# Changing a nanobody's side chains against a DUF1090 protein

The starting design is a nanobody (VHH) that lies against the helices of a DUF1090 domain-containing protein from Colwelliaceae.

Target: MSNISNKFLTVPTMTLVGVLFFAWSTSAIASSSCTKLKGCEKKVCEIENQRIIANKHDNKPKVTRLTNALEKVKEQCTNDGLKAELIEDIAEAKTAVTEYEADLNKAVKQKDSDKIFKYKAKIKDKKRKIKQLQKKLSVLD

Starting nanobody: EVQLVESGGGLVQAGGSLRLSCVASGIGANINRMAWYRQPPGNERDWVATIKGSRIEYADSVKGRFTVSRDNAKNTLYLQMNSLEPEDTATYYCWDRFNRIWGQGTLVTVSS

Folding the sequences together gives this model.
């Protein structure tokens, strides 16, 4: 029994560990890479990530829906269209805040503490969404 | 293969009125989920109004002067523009967000 078996035994585990380490690094990078992308490329990346998560949870209907959305985005996405979508979402959210503020004012006059808590929470959440949408819009310019 | 065709643009004096039409055709066309935009000469496209079911939202610059309506039988979206100002001069577009389709636009010129 020759020197080949000794050379094989002295090297195998250290080499395999190195390969596995590289595999882990690439997986982590792929799952978090969307933050540097903008516009349509970022939208594609985000849908791909959602599809990966749905697949890990064995949610076949969601995987199919996200695959169809991905194909549509790759075919139809434009910068002007993304801006239009964000502008419209911001406008809708601002209108919702105005409506919740009116509901809150009514709840205050009625001294309805449950509704006061409810509408304050809705306003806070919607204002946070507006800030997120405005940030997305600003990076498309 | 949704198609949007705007019409009704033209030259009008300040203080005047115009009504624009957007005819939607093709499989998947839906006038209950659309928007009006405008592009002033030399500028980016500006939002005017959004239609989502019974909810209609307007840009602050046009509130009280512009009104959206629709005719489901004709699959047509309308923009009634009253009290027009020179700043309203633009090419007006309808936009289908779901299908990501712009119309060709119709030019509105408001002279002082």
């Amino acid at each position: 029994m020759s020197n080949i078996s000794n050379k094989f035994l002295t090297v195998p585990t250290m080499t395999l560990v190195g390969v596995l380490f590289f595999a882990w690094s690439t997986s982590a990078i792929a799952s978090s890479s969307c933050t540097k992308l903008k516009g349509c490329e970022k939208k594609v990346c985000e849908i791909e990530n959602q599809r990966i998560i749905a697949n890990k949870h064995d949610n076949k209907p969601k995987v199919t829906r996200l695959t169809n959305a991905l194909e549509k985005v790759k075919e139809q996405c434009t910068n002007d269209g993304l801006k239009a979508e964000l502008i419209e979402d911001i406008a809708e959210a601002k209108t919702a805040v105005t409506e919740y503020e009116a509901d809150l004012n009514k709840a205050v006059k009625q001294k309805d503490s449950d509704k006061i808590f409810k509408y304050k929470a809705k306003i806070k959440d919607k204002k946070r969404k507006i800030k997120q949408l405005q940030k997305k819009l600003s990076v498309l310019d | 293969e949704v198609q949007l065709v705007e019409s009704g643009g033209g030259l009008v004096q300040a203080g005047g009125s115009l009504r624009l039409s957007c005819v939607a055709s093709g499989i998947g066309a839906n006038i209950n989920r659309m928007a009006w935009y405008r592009q002033p000469p030399g500028n980016e496209r500006d939002w005017v109004a959004t239609i989502k079911g019974s909810r209609i939202e307007y840009a602050d610059s046009v509130k009280g002067r512009f009104t959206v309506s629709r005719d489901n039988a004709k699959n047509t979206l309308y923009l009634q523009m009253n009290s027009l100002e020179p700043e309203d001069t633009a090419t007006y577009y309808c936009w289908d967000r779901f299908n990501r389709i712009w119309g060709q636009g119709t030019l509105v010129t408001v002279s002082s």

Structures and outcomes here are computed, not measured, with each change judged by how a predictive model scores the interface. Numbering is sequential along each chain, not by an antibody scheme.

The nanobody faces an acidic surface. In CDR2, Lys52 and Arg55 form salt bridges with target Glu92 and Glu99, respectively. In CDR3, Arg97 pairs with target Glu88 and Asp89, and Arg100 with target Glu85. Framework residues Tyr37, Trp47 and Trp102 together cover target Ala84, Ile87 and Ala91. All changes below are in the nanobody.

## Arg33→Lys, Lys52→Arg, Glu57→Thr, Asn99→Glu

This design is far superior to the start by the score. Arg52 still rests on target Glu92 but makes its salt bridge with Glu88. Thr57 hydrogen-bonds to target Thr95 and removes a negative charge beside target Glu92, plausibly easing repulsion. Binder Glu99 gains a backbone hydrogen bond to target Lys72, while position 33 still has no lasting contact. The pose also shifts, so no single change can take the credit. All four carry forward.

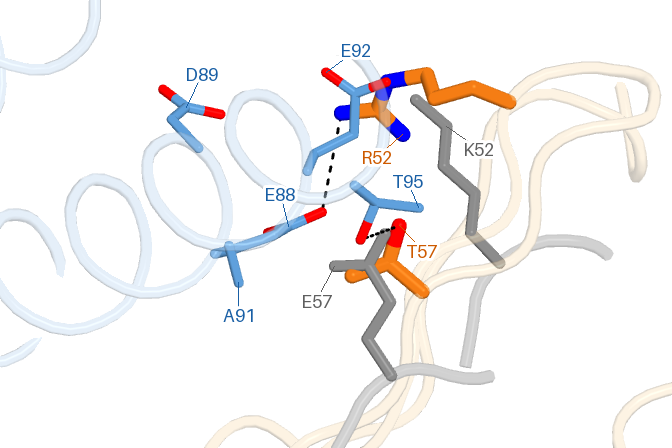
Glu57→Thr and Lys52→Arg near target Glu88, Glu92 and Thr95, with old side chains gray, new ones orange and target residues blue. Here and below, any dashes link polar atoms that lie close in one sampled model; the discussion ignores those that don't recur across predictions.

## Arg100→Gln

Arg100→Gln is superior to the best design so far. The arginine pairs with target Glu85 but also sits near the positive target Lys43. Neutral glutamine hydrogen-bonds to that lysine and lies against target Ala69 and Val73. Turning repulsion into a hydrogen bond probably outweighs the lost salt bridge. The change is kept.

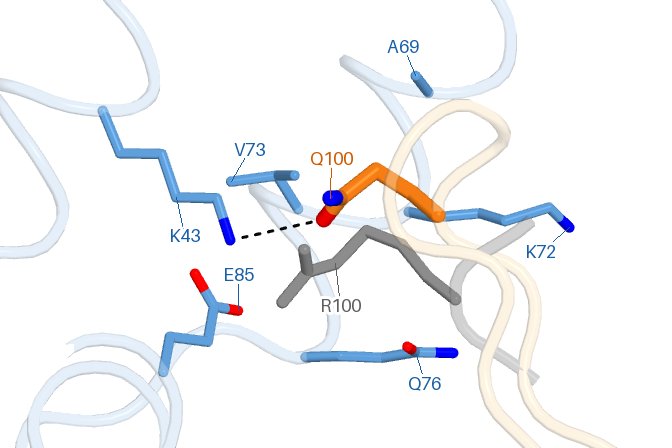
Arg100→Gln among target Lys43, Ala69, Val73 and Glu85.

## Thr50→Arg, Arg55→His

By the score, this pair is far inferior, and it is dropped. Thr50 normally hydrogen-bonds to target Glu88, and Arg55 reaches target Glu92 and Glu99. Arginine may crowd the first site, while the shorter, mostly neutral histidine may not span the second. The variant cannot be placed reliably, so both ideas remain inferences.

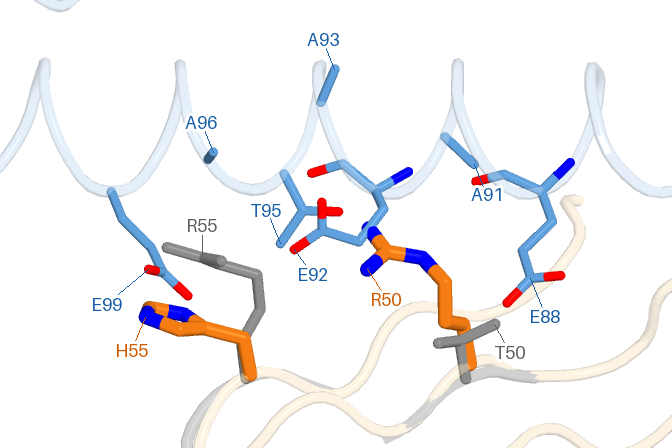
Arg55→His and Thr50→Arg overlaid on the earlier pose, near target Glu88, Glu92 and Glu99.

## Thr57→Pro, Arg97→Trp, Phe98→Ser

These changes give a far inferior design and are discarded. No dependable pose emerges. Tryptophan lacks the charge that pairs Arg97 with target Glu88 and Asp89, and proline lacks the hydroxyl that Thr57 offers target Thr95. Phe98 has less to lose, since it only grazes target Arg65 and Ala69.

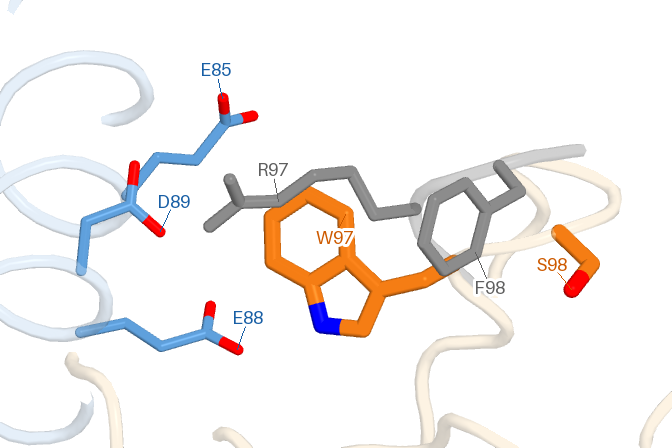
Arg97→Trp and Phe98→Ser overlaid on the earlier pose, with target Glu85, Glu88 and Asp89.

## Ala35→Gly, Thr50→Ile

The result is inferior by the score, and neither change stays. Position 35 just brushes target Glu88 either way. Ile50 still touches that glutamate but cannot hydrogen-bond to it, which may leave the carboxylate poorly satisfied. The pose shifts, and binder Tyr37 also loses its packing there.

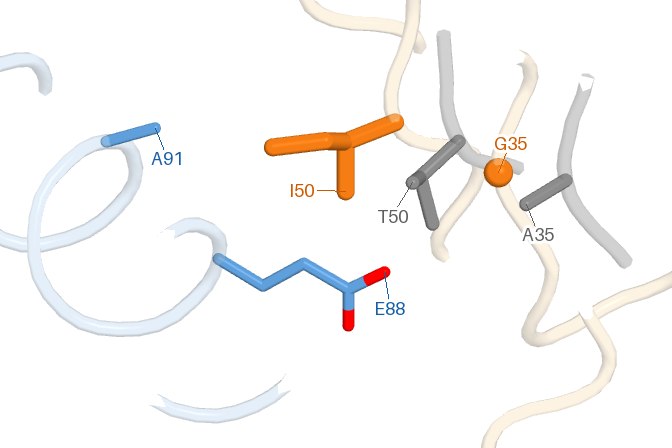
Thr50→Ile and Ala35→Gly beside target Glu88 and Ala91.

## Thr57→Tyr, Arg97→Lys, Gln100→Val

The score rates this design far inferior, so it is set aside. Lys97 keeps the salt bridge to target Asp89 but loses target Glu85 and Glu88, suggesting that charge alone cannot replace arginine's broad guanidinium group. Tyr57 and Val100 remain in contact but give up the hydrogen bonds to target Thr95 and Lys43, which may also contribute.

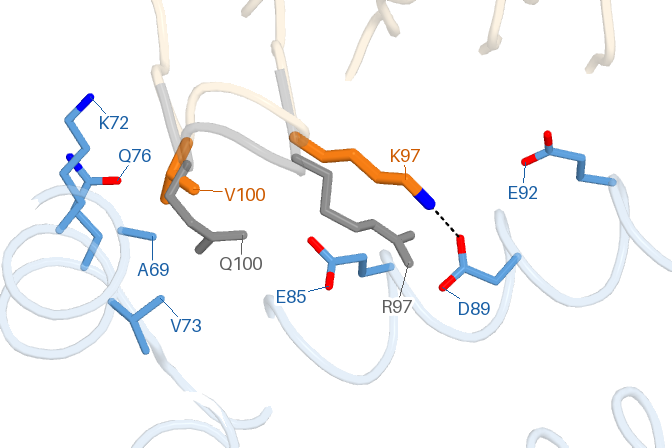
Gln100→Val and Arg97→Lys with target Ala69, Lys72, Glu85 and Asp89.

## Ala35→Lys, Thr50→Ser, Arg55→Tyr, Arg97→Ser

This combination is far inferior and is not kept. It removes two arginines that between them pair with four acidic target residues. That loss is a likely cause, although the new contacts are too uncertain to describe.

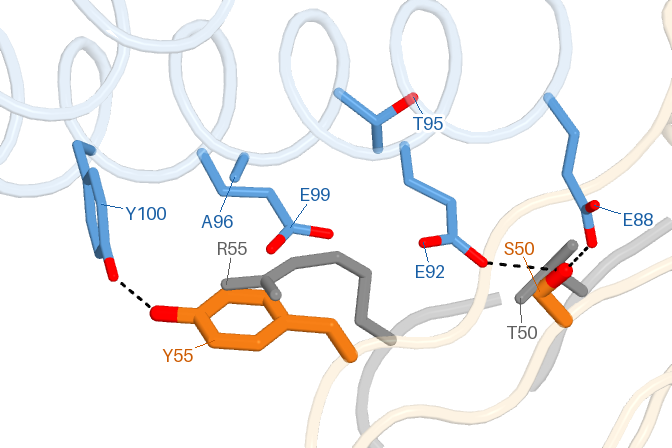
Arg55→Tyr and Thr50→Ser near target Glu88, Glu92 and Glu99.

## Ile56→Gln, Gln100→Tyr

This design scores about level with the best design so far, which stays. Tyr100 trades the hydrogen bond to target Lys43 for wider packing across target Lys43, Ala69, Lys72 and Val73, perhaps an even exchange. Position 56 only skims target Thr95, before and after.

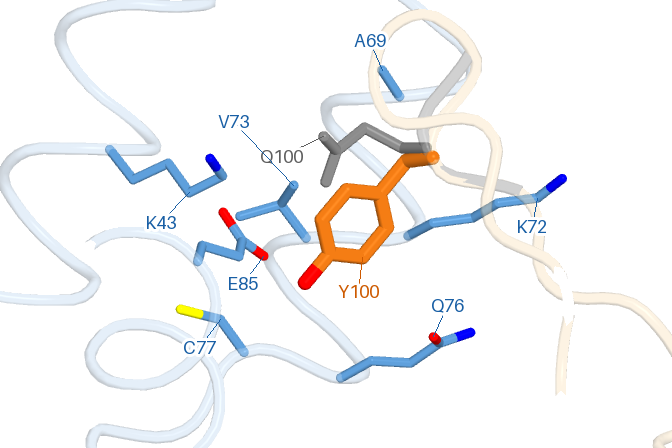
Gln100→Tyr among target Lys43, Ala69, Lys72 and Val73.

## Arg52→Lys, Ile56→Met, Thr57→Ala, Arg97→Tyr

Together these prove far inferior by the score and are dropped. The pose is unresolved. Lys52 conserves charge and position 56 is peripheral, so the likelier costs are the Arg97 salt bridges and the hydrogen bond from Thr57 to target Thr95.

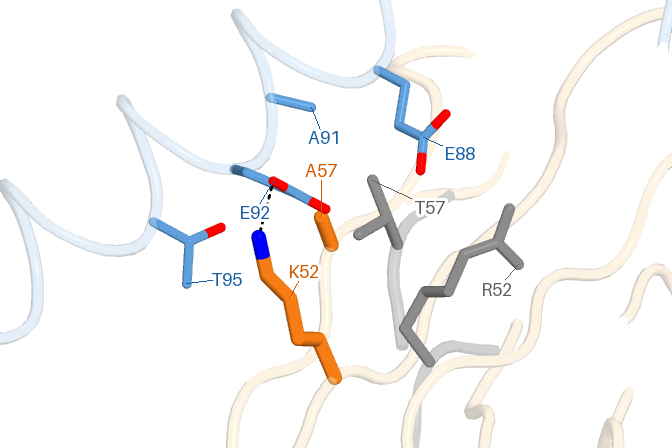
Thr57→Ala and Arg52→Lys near target Glu88, Glu92 and Thr95.

## Ile56→Lys, Ile101→Gln

The pair is superior by the score, and both changes carry forward. Where Ile101 merely leans on target Lys72, Gln101 hydrogen-bonds to it. Lys56 hardly reaches target Thr95, though its charge may suit the acidic surroundings. Elsewhere, binder Arg52 moves its salt bridge from target Glu88 to Glu92, and Phe98 gains a backbone hydrogen bond to target Arg65. Either change could be responsible.

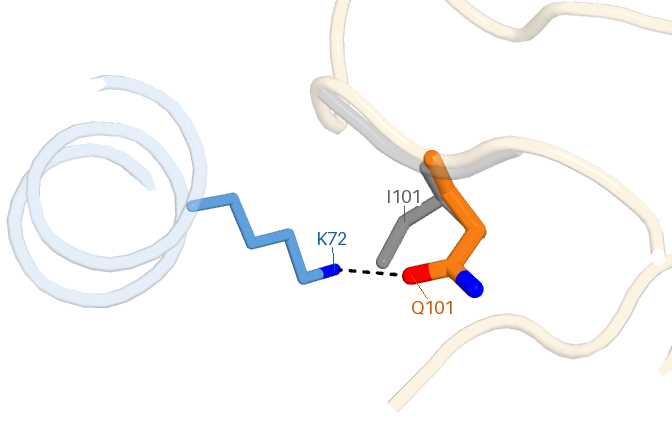
Ile101→Gln beside target Lys72.

## Arg97→Tyr, Phe98→Trp

This design is far inferior to the best design so far and is discarded. Its placement is uncertain, but tyrosine cannot reproduce the salt bridges to target Glu88 and Asp89. Tryptophan may also fit less easily than phenylalanine against target Arg65.

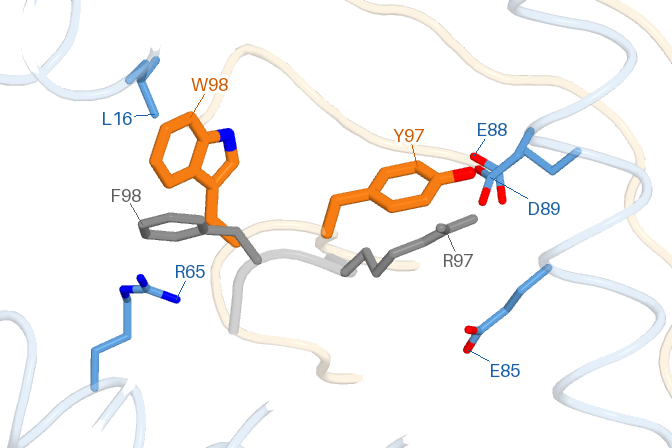
Arg97→Tyr and Phe98→Trp overlaid on the earlier pose, near target Arg65, Glu88 and Asp89.

## Arg52→Lys, Arg55→Asn, Arg97→Thr, Phe98→Asp

By the score the set is far inferior, and none of it stays. No clear pose is predicted. Losing the arginines that pair with target Glu88, Asp89 and Glu99, while adding an aspartate, probably spoils the charge match.

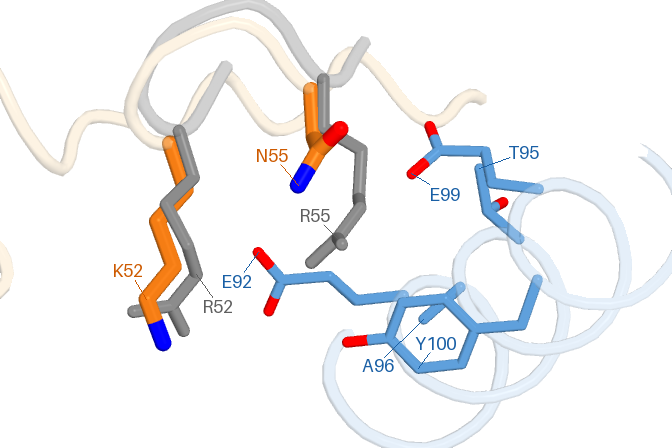
Arg55→Asn and Arg52→Lys overlaid on the earlier pose, near target Glu92, Thr95 and Glu99.

## Arg97→Gly

Arg97→Gly alone is far inferior and is rejected. Arginine hydrogen-bonds to the backbone of target Glu85 and bridges target Glu88 and Asp89. With glycine, the nanobody has no reliable placement. This design isolates position 97 and suggests that its side chain anchors the interface.

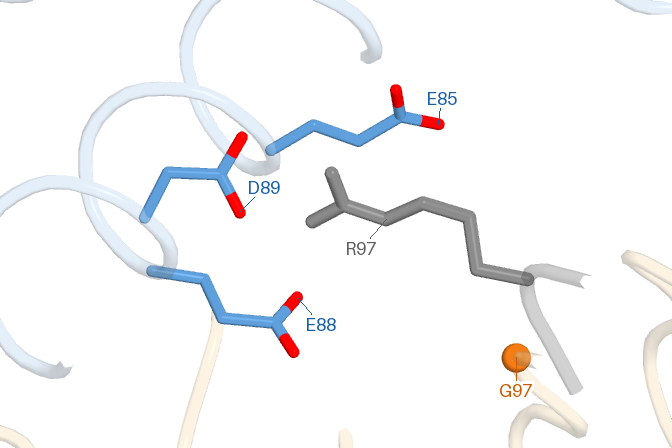
Arg97→Gly overlaid on the earlier pose, with target Glu85, Glu88 and Asp89.

## Asn32→Pro

Asn32→Pro leaves the score essentially unchanged and is not adopted. Neither residue at this CDR1 position holds a contact with the target. Neighboring Lys33 gains salt bridges to target Glu88 and Asp89 without evident benefit.

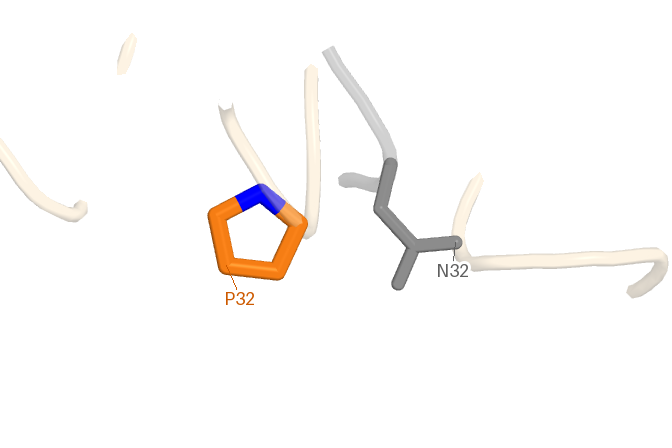
Asn32→Pro, with no target residue close enough to draw.

## Lys33→Tyr, Ala35→Tyr, Arg97→Leu, Glu99→Lys

The design comes out far inferior and is dropped. Its contacts cannot be assigned. Losing Arg97 could be enough, but Tyr33 also forfeits a salt bridge to target Glu92, Tyr35 adds bulk near target Glu88, and Lys99 may repel target Arg65.

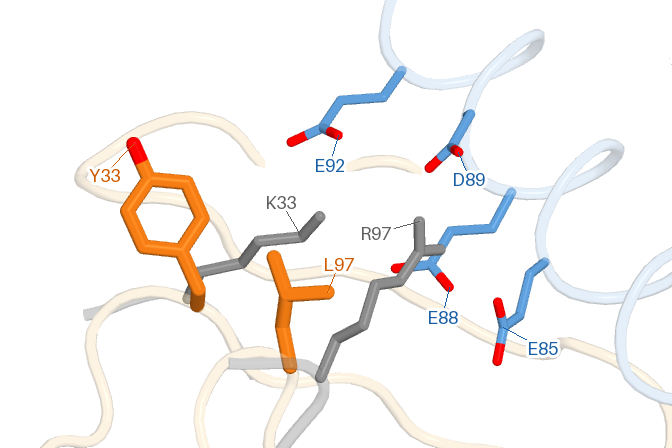
Arg97→Leu and Lys33→Tyr overlaid on the earlier pose, near target Glu88, Asp89 and Glu92.

## Trp95→Lys

Trp95→Lys is inferior by the score, so the best design so far stands. The tryptophan only grazes target Glu85 and Glu88. Lysine pairs with target Glu85 but approaches target Lys43, while binder Thr57 and Arg97 each lose a hydrogen bond. These costs may exceed the gain.

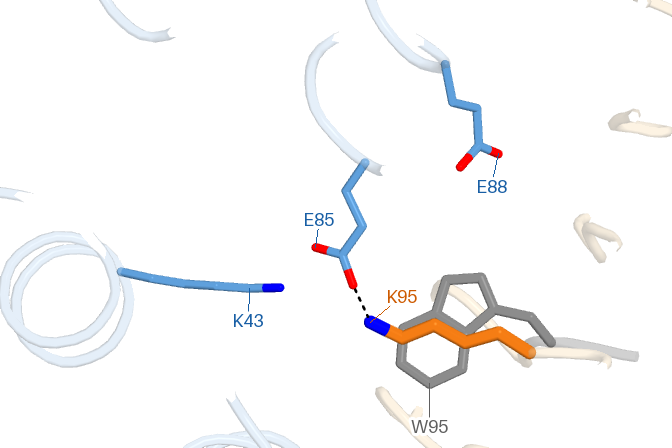
Trp95→Lys near target Lys43, Glu85 and Glu88.

## Asn30→Phe, Ser54→Gly, Trp95→Lys

This design is superior by the score, and all three changes are kept. Lys95 again pairs with target Glu85 near target Lys43, and the same two hydrogen bonds are lost. Now, however, binder Lys33 adds a salt bridge to target Asp89, and Arg97 adds one to target Glu85.

Since Trp95→Lys alone is inferior, one or both companions make the difference. Neither position has a lasting target contact before or after, so the contacts do not explain how. Altered loop shape is one possibility.

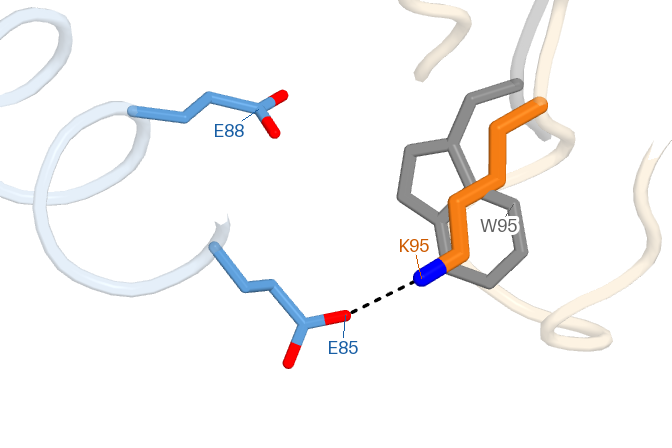
Trp95→Lys beside target Glu85 and Glu88.

## What the predictions favor

The last design is the best overall, far superior to the start by the score, and its interface is predicted with confidence.

Final nanobody: EVQLVESGGGLVQAGGSLRLSCVASGIGAFINKMAWYRQPPGNERDWVATIRGGRKTYADSVKGRFTVSRDNAKNTLYLQMNSLEPEDTATYYCKDRFEQQWGQGTLVTVSS

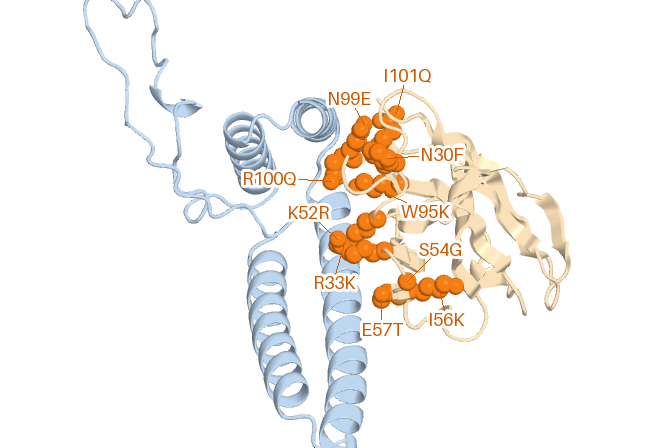
The final complex, with the target pale blue, the binder pale orange and side chains that differ from the start as orange spheres.

The predictions favor positive side chains along the target's acidic stretch from Glu85 to Glu99. Binder Arg97 has the clearest support, as every design lacking it is far inferior. Lys33, Arg52 and Arg55 extend the charge pairing, though none is tested alone, and Lys95 is favored only in combination.

Small hydroxyl-bearing threonines appear to suit binder positions 50 and 57, while aromatic Tyr37 and Trp47 supply packing around target Glu88. Near the target's basic Lys43, Arg65 and Lys72, the preference turns to neutral or acidic residues: binder Phe98, Glu99, Gln100 and Gln101, with tyrosine apparently tolerated at 100.

For predicted binding, avoid replacing Arg97 or restoring arginine at 100. Be wary too of removing the charge at 55 or putting a bulky or nonpolar residue at 50.